Student: What is the target?

Tutor: It is ribonuclease P protein component 1 from Euryarchaeota, part of the enzyme that trims the leader from precursor tRNA.

Student: Here is the target sequence, possibly just one domain: MSARKILAVLRSGIIGKEVEVLASPDPSLIGVRGEVIDETRKTLKILRGSKAVVLAKENVVLLIDGLRVDGKLLLGRPEERLKKRYRI
And here is the starting minibinder: SELREFLERQVEKKMKILRKFMRKVKDPDAKLSEDEIEIVSHLIRRLERYLKDLLREEDEDDEERRRKYRRALRALRRMEKLFRRYIRRNQ

Predicted complex (target, then binder):
């Protein structure tokens, strides 16, 4: 809920965090959970069990650290997000 | 530098993930899926690249940091050897 907590997630890098897909245009992805194992400027790769799932950041809403995070906020590399100003 | 800090954080996080997979590689009763094999291969390549880039960083001559990166690279090469043995054994 706090903008400060969301900013911390955006700036910390999310590799290694457990995430859940809360919203997606692909309904088969809703509810999918996994550990983030890779991140590009536009995508996340999460591991669900033994299967890799690729998510387009711009298309998803994620649960991360108990926070609802719009994937558009995660666009770019973690380094780029460190300096980015957000209006949340 | 911001790049050095980024690469160090990426190495730390990816090493943690790789070590989790290495528990399965060392377990005689566990098997990696095709996706998991690809992930391990990718992590090893990315980690090697990042560690080599960190060793190439020339901001300052910090021997303690360079020794840390060399130790990590040696550990990565040991894990790569175990992973290649796993692949041969499970062909």
């Amino acid at each position: 809920m706090s903008a400060r907590k969301i900013l911390a997630v955006l700036r910390s890098g999310i590799i290694g965090k457990e995430v859940e897909v809360l919203a997606s245009p692909d309904p088969s992805l809703i509810g999918v959970r996994g550990e983030v194992i890779d991140e590009t400027r536009k995508t996340l790769k999460i591991l669900r069990g033994s299967k890799a799932v690729v998510l387009a950041k711009e298309n998803v809403v994620l649960l991360i650290d108990g926070l609802r995070v719009d994937g558009k906020l995660l666009l770019g590399r973690p380094e780029e997000r460190l300096k980015k100003r957000y209006r949340i | 530098s911001e790049l050095r800090e980024f690469l160090e954080r990426q190495v730390e996080k990816k090493m943690k993930i790789l070590r989790k997979f290495m528990r399965k590689v060392k377990d005689p009763d566990a098997k990696l899926s095709e996706d998991e094999i690809e992930i391990v291969s990718h992590l090893i390549r990315r980690l090697e690249r990042y560690l080599k880039d960190l060793l190439r960083e020339e901001d300052e001559d910090d021997e303690e940091r360079r020794r840390k990166y060399r130790r990590a690279l040696r550990a990565l090469r040991r894990m790569e050897k175990l992973f290649r043995r796993y692949i041969r054994r499970n062909q």
Where is the site?

Tutor: It covers target R11 to G16, strands and loops between E35 and A52, and a helical patch from P78 to K83. Every structure and binding effect we discuss is computed, not measured. The starting binder cannot be placed on the target with confidence.

Student: The first design has the mutation M22→I in the binder's first helix, with no reliable earlier contacts to go on. What happens?

Tutor: It is a better predicted binder and becomes the running best. I22 has no lasting contact with the target, so any benefit is probably indirect, perhaps through the binder's own packing.

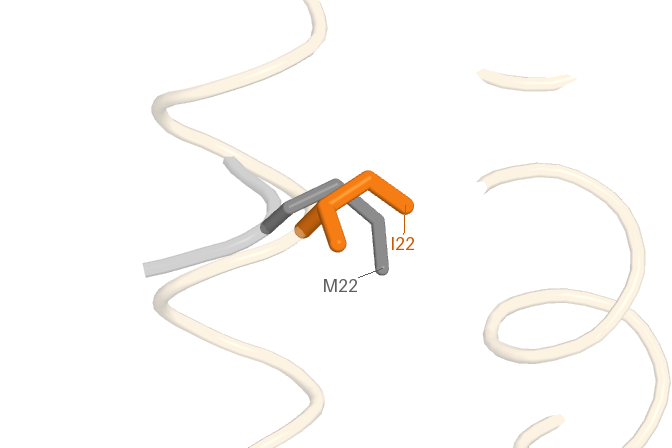
M22→I has no target residue near enough to draw; close-ups show old side chains in gray, new ones in orange and target residues in blue. Only one of the repeated predictions is pictured each time, with dashes for its possible hydrogen bonds; a bond that most other predictions lack is treated as absent in the text.

Student: Next come K14→R and K24→R in the first helix, and H42→I in the second. K14 forms a salt bridge with target D38, H42 hydrogen-bonds to and rests against D38, and K24 is out of contact.

Tutor: This design is far more likely to bind, by the model, and all three carry forward. R14 lies against target I15, I42 against D38, and R24 stays clear. Binder D35 and I39 gain target K51 and L47, respectively, while binder F6 loses S12 and F21 loses L47. The second helix may sit better, but no single mutation can take the credit.

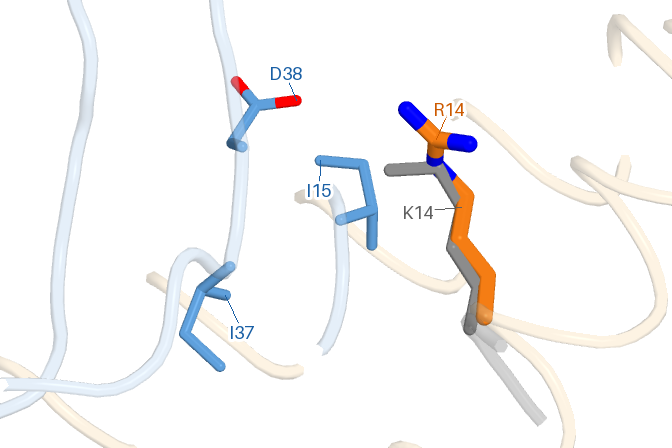
K14→R is shown with target I15, I37 and D38.

Student: What about F6→Y, R9→V and E36→T? F6 nestles against target P78, E79 and L82, R9 grazes S12, and E36 leans on S50.

Tutor: Predicted binding is much worse, and the running best stands. No reliable placement remains. A hydroxyl on the ring may suit the greasy P78 and L82 patch poorly, though either other mutation could be responsible.

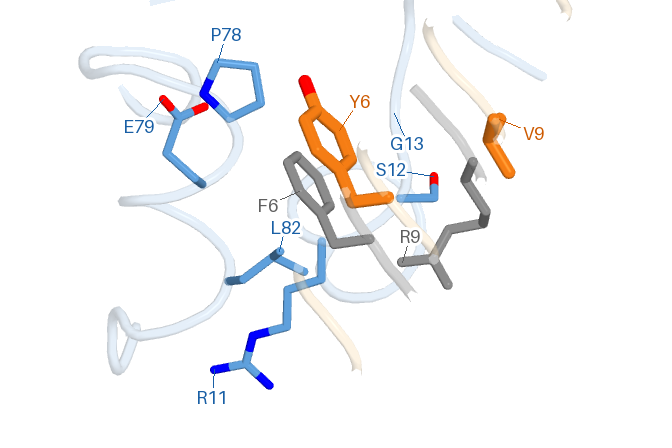
F6→Y and R9→V appear with target R11 to G13, P78, E79 and L82.

Student: Now K13→D, I17→Y and F21→W, all in the first helix. K13 hydrogen-bonds to the backbone of target S12 and G13 and lies along I15. I17 meets I37, and F21 brushes L47.

Tutor: This is a far poorer predicted binder, so we drop it. Its position on the target is uncertain. Aspartate cannot donate hydrogen bonds as lysine does, and the larger rings may crowd the target's strands.

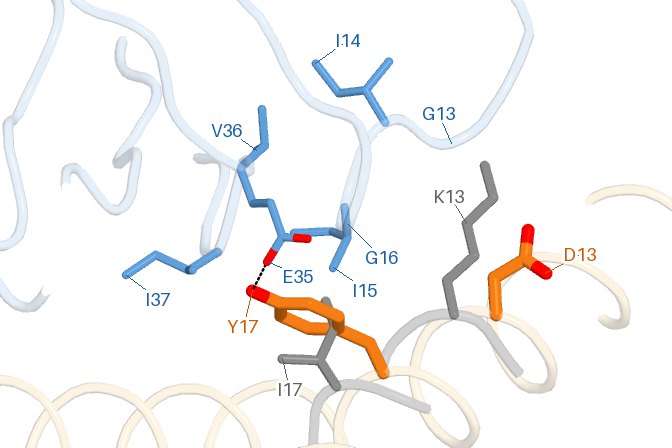
I17→Y and K13→D are shown with target G13 to G16 and E35 to I37.

Student: And K20→R alone? That first-helix lysine makes no lasting target contact.

Tutor: The design is predicted to bind better and becomes the running best. R20 forms a salt bridge with target E35. Since the charge is unchanged, arginine's longer reach and broad guanidinium group probably make the difference.

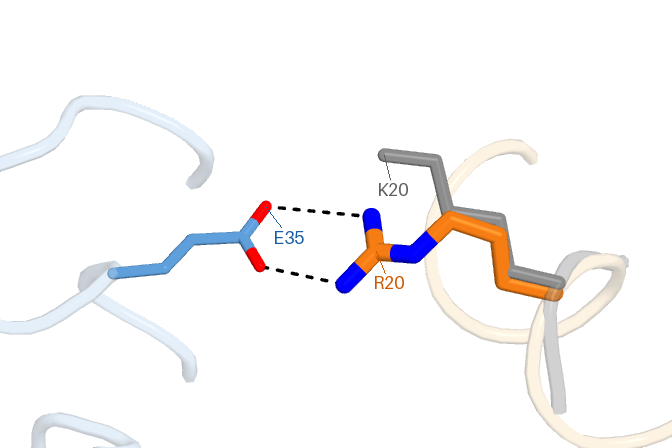
K20→R is shown with target E35.

Student: Take E2→P, K13→Q, R14→H and, in the third helix, I87→V. E2 touches target L82, K13 has its backbone hydrogen bonds, both K13 and R14 contact I15, and I87 is off the interface.

Tutor: By the model, it is less likely to bind, and we keep none of them. Q13 and H14 still meet I15, but the hydrogen bonds go. P2 only skims L82, V87 touches no target residue, and binder I42 loses target K45. Several small losses may add up.

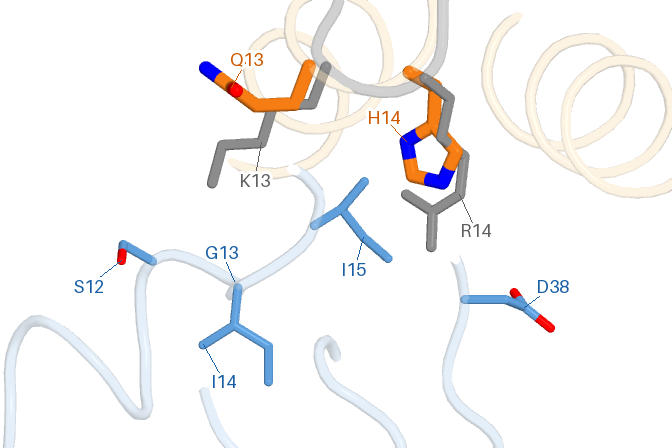
K13→Q and R14→H appear with target S12 to I15 and D38.

Student: How about L7→Y, Q10→E, R23→P and I39→V? L7 and R23 are out of contact, Q10 brushes target S12, G13 and I15, and I39, in the second helix, sits against I37 and L47.

Tutor: We get a better predicted binder, and all four join the running best. Y7 reaches target E79, E10 keeps the same light contacts, P23 stays clear, and V39 holds I37 but gives up L47. The tyrosine may extend the interface, or valine may fit more easily; this design cannot separate them.

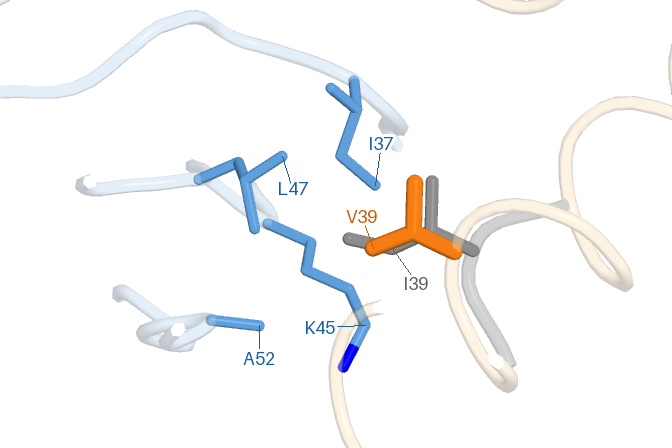
I39→V is shown with target I37, K45, L47 and A52.

Student: What does K13→Q do by itself? The lysine still bonds to the backbone of target S12 and G13 and rests on I15.

Tutor: Predicted binding is about the same, so K13 stays. Glutamine keeps the I15 contact without the hydrogen bonds, which suggests those bonds are dispensable here.

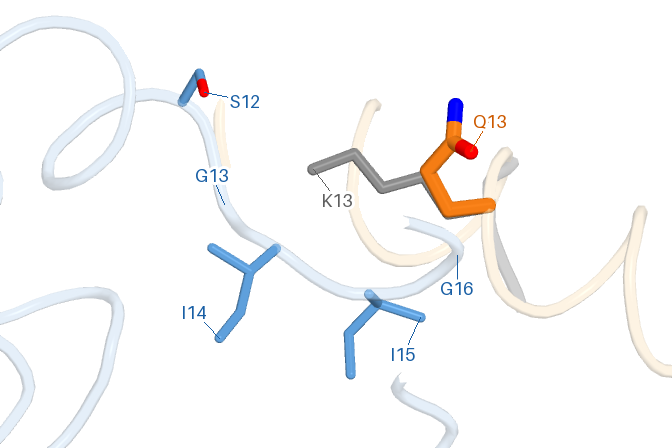
K13→Q appears with target S12 to G16.

Student: And K16→R, at a first-helix position with no stable target contact?

Tutor: The design is about as likely to bind, by the model, and the running best is unchanged. R16 finds no target partner either, so the extra reach apparently goes unused.

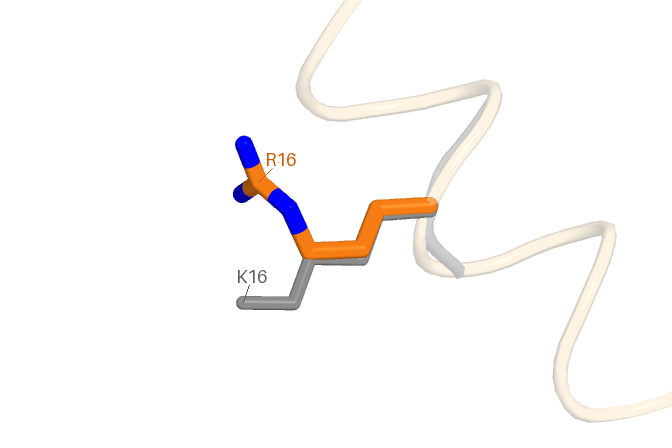
K16→R is shown with no target residue near enough to draw.

Student: Suppose K16→R comes with E64→G and R66→L in the third helix. None of the old residues engages the target.

Tutor: It is neither a better nor a poorer predicted binder, and is not kept. The new residues also stay off the target, though binder F21 loses target L47. These positions seem tolerant.

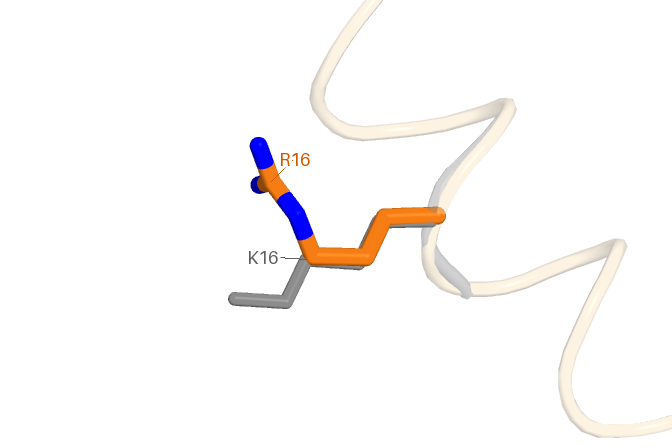
K16→R is shown in this combination, with no target residue in drawing range.

Student: Next is E10→K. The glutamate only grazes target S12, G13 and I15.

Tutor: The design is predicted to bind far worse, so E10 stays. K10 forms a salt bridge with target E79, while binder I17 loses target E35. Lysine may tug the helix out of place, or add unwelcome positive charge beside binder K13 and R14. A new salt bridge does not guarantee a better prediction.

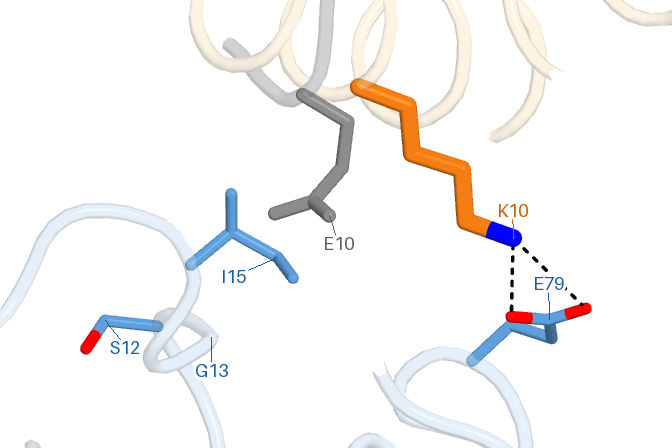
E10→K is shown with target S12, G13, I15 and E79.

Student: What of E2→I, E10→W, K13→N and E36→H? E2 skims target L82 and K83, E10 and K13 lie by S12, G13 and I15, and E36 meets S50.

Tutor: By the model, binding is much less likely, and the running best holds. The binder has no dependable placement. Tryptophan might be too bulky beside the target loop, but the cause is unresolved.

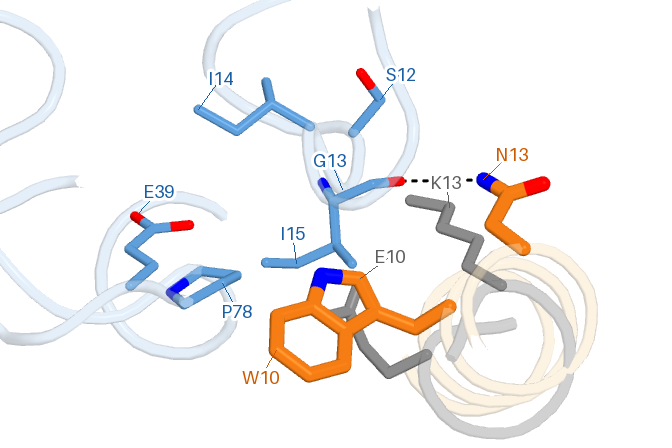
K13→N and E10→W appear with target S12 to I15, E39 and P78.

Student: Then E2→Q, Y7→F and I17→H? E2 brushes target L82 and K83, Y7 rests on E79, and I17 on E35 and I37.

Tutor: That makes a much poorer predicted binder, which we set aside. Q2 grazes L82 and F7 keeps E79. H17 meets G16 and E35, hydrogen-bonding to the latter, but leaves I37. Binder F6 gains target G13, R14 forms a salt bridge with D38, and F21 loses L47. I suspect the new polar contacts cannot replace hydrophobic cover over I37, though I17→H is not isolated.

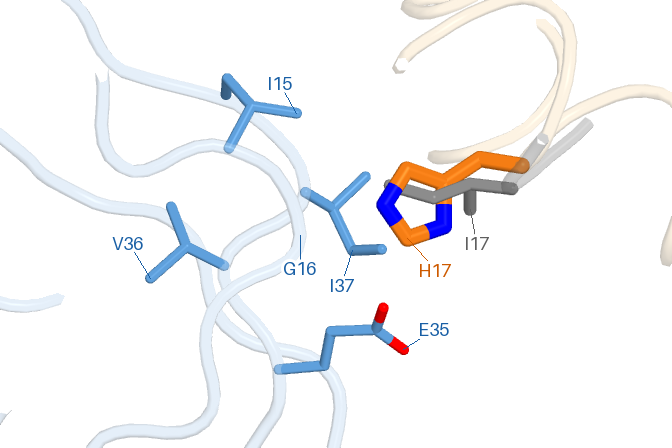
I17→H is shown with target I15, G16 and E35 to I37.

Student: Consider L3→R, F6→Y, R14→M and I17→M, along the first helix. L3 lightly touches target E79 and L82, F6 covers those and P78, R14 meets I15, and I17 meets E35 and I37.

Tutor: The design is predicted to bind much worse and is discarded. It cannot be placed reliably. Altering so much of the contact face may unseat the helix.

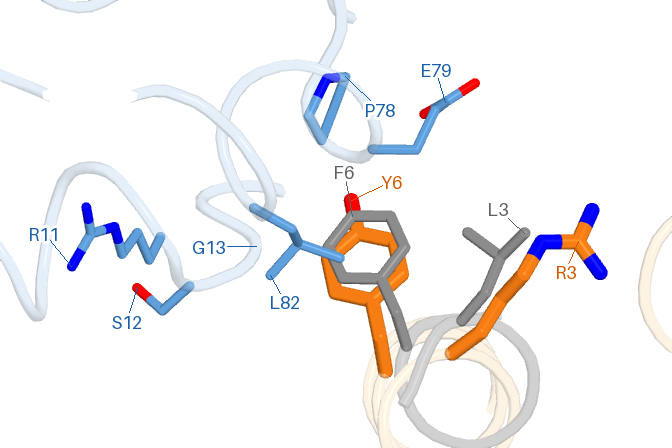
F6→Y and L3→R appear with target R11 to G13, P78, E79 and L82.

Student: And F6→Y with K13→A, R20→Y and R46→G? F6 and K13 have the contacts we know. R20 forms a salt bridge with target E35, and R46, in the second helix, with D38.

Tutor: It is far less likely to bind, by the model, so the running best remains. The placement is again uncertain. Neither replacement for arginine can form a salt bridge, and glycine may also loosen the helix.

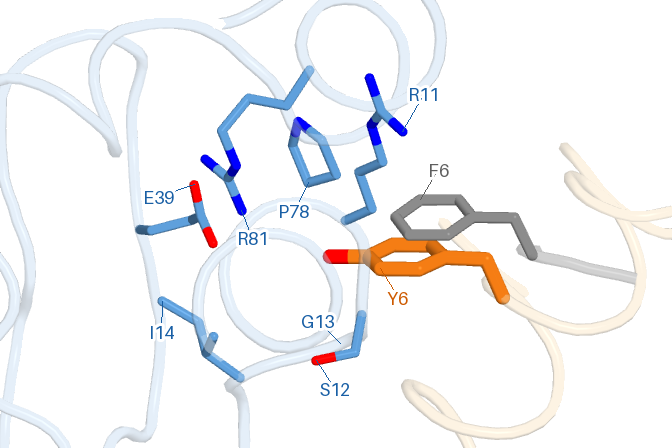
F6→Y is shown with target R11 to I14, E39, P78 and R81.

Student: How do K13→Q, E36→S and V39→I fare? K13 contacts target S12, G13 and I15, E36 leans on S50, and V39 on I37.

Tutor: Predicted binding is far worse, and none carries forward. Q13 keeps I15, S36 hardly reaches S50, and I39 adds L47 while binder F21 loses it. K13→Q alone changes little, so suspicion falls on the shorter serine, the larger isoleucine or the combination.

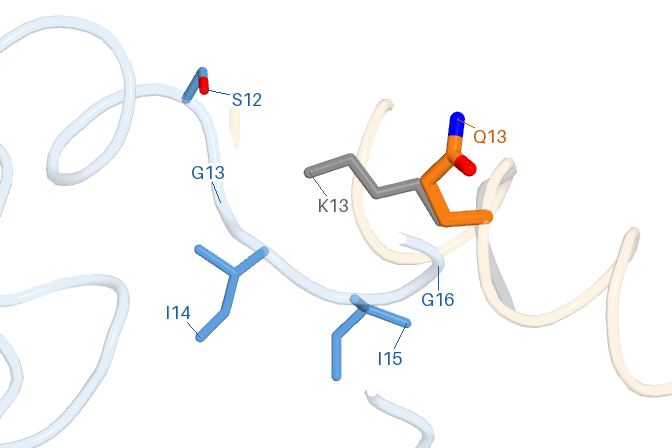
K13→Q is shown in this combination with target S12 to G16.

Student: What about E2→W, F6→H, S33→L and D35→Q? E2 grazes target L82 and K83, and F6 covers P78, E79 and L82. S33, in a loop, hydrogen-bonds to the backbone of S50. D35 lies against K51 and A52 and bonds to the A52 backbone.

Tutor: This is a far poorer predicted binder and is not kept. No trustworthy placement emerges. Leucine lacks serine's hydroxyl, glutamine alters aspartate's reach and charge, and histidine is more polar than phenylalanine; any could contribute.

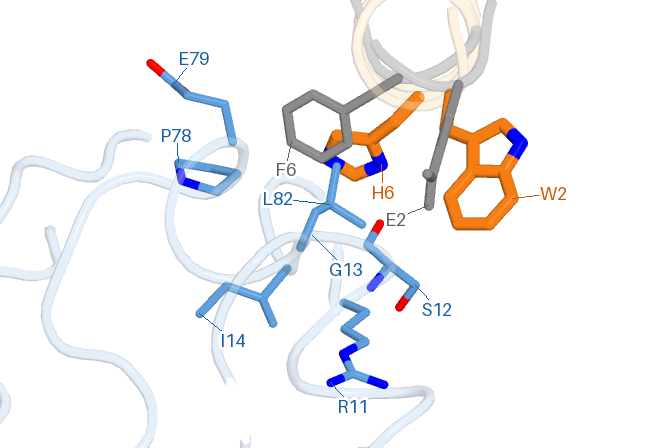
F6→H and E2→W appear with target R11 to I14, P78, E79 and L82.

Student: Which design is best overall?

Tutor: The one carrying M22→I, K14→R, K24→R, H42→I, K20→R, L7→Y, Q10→E, R23→P and I39→V. It is predicted to bind far better than the start, with a confidently modelled interface.
Its sequence is: SELREFYEREVEKRMKILRRFIPRVKDPDAKLSEDEIEVVSILIRRLERYLKDLLREEDEDDEERRRKYRRALRALRRMEKLFRRYIRRNQ

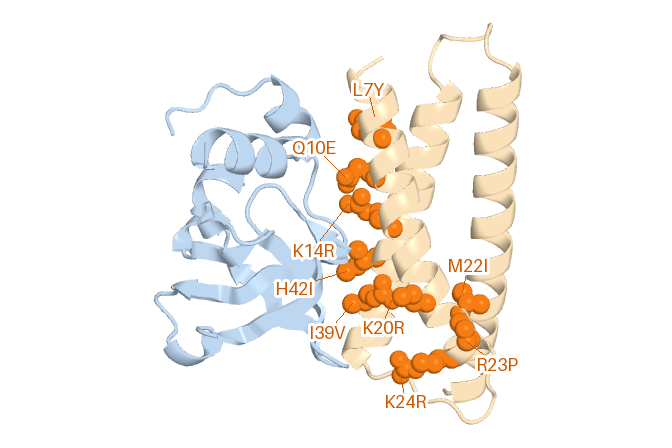
The final complex shows the target in pale blue, the binder in pale orange and side chains that differ from the start as orange spheres.

Student: So what does this target want from a binder?

Tutor: The predictions favor two helices with hydrophobic contacts flanked by polar ones. On the first, aromatic F6 covers target P78, E79 and L82, with Y7 alongside. The long side chains of K13 and R14 lie on I15, though glutamine also serves at 13. Hydrophobic I17 and F21 meet I37 and L47, and R20 reaches E35.

On the second helix, compact hydrophobic V39 meets target I37, and I42 rests against D38 and K45. Binder E38 and R46 supply opposite charges to target K45 and D38. Short polar S33 and D35 bond to the backbone of target S50 and A52, with E36 against S50.

The predictions argue against lysine at binder position 10. They also discourage replacing F6, I17 or E36, although those mutations always come with others, so that evidence is weaker than the case for arginine at 20.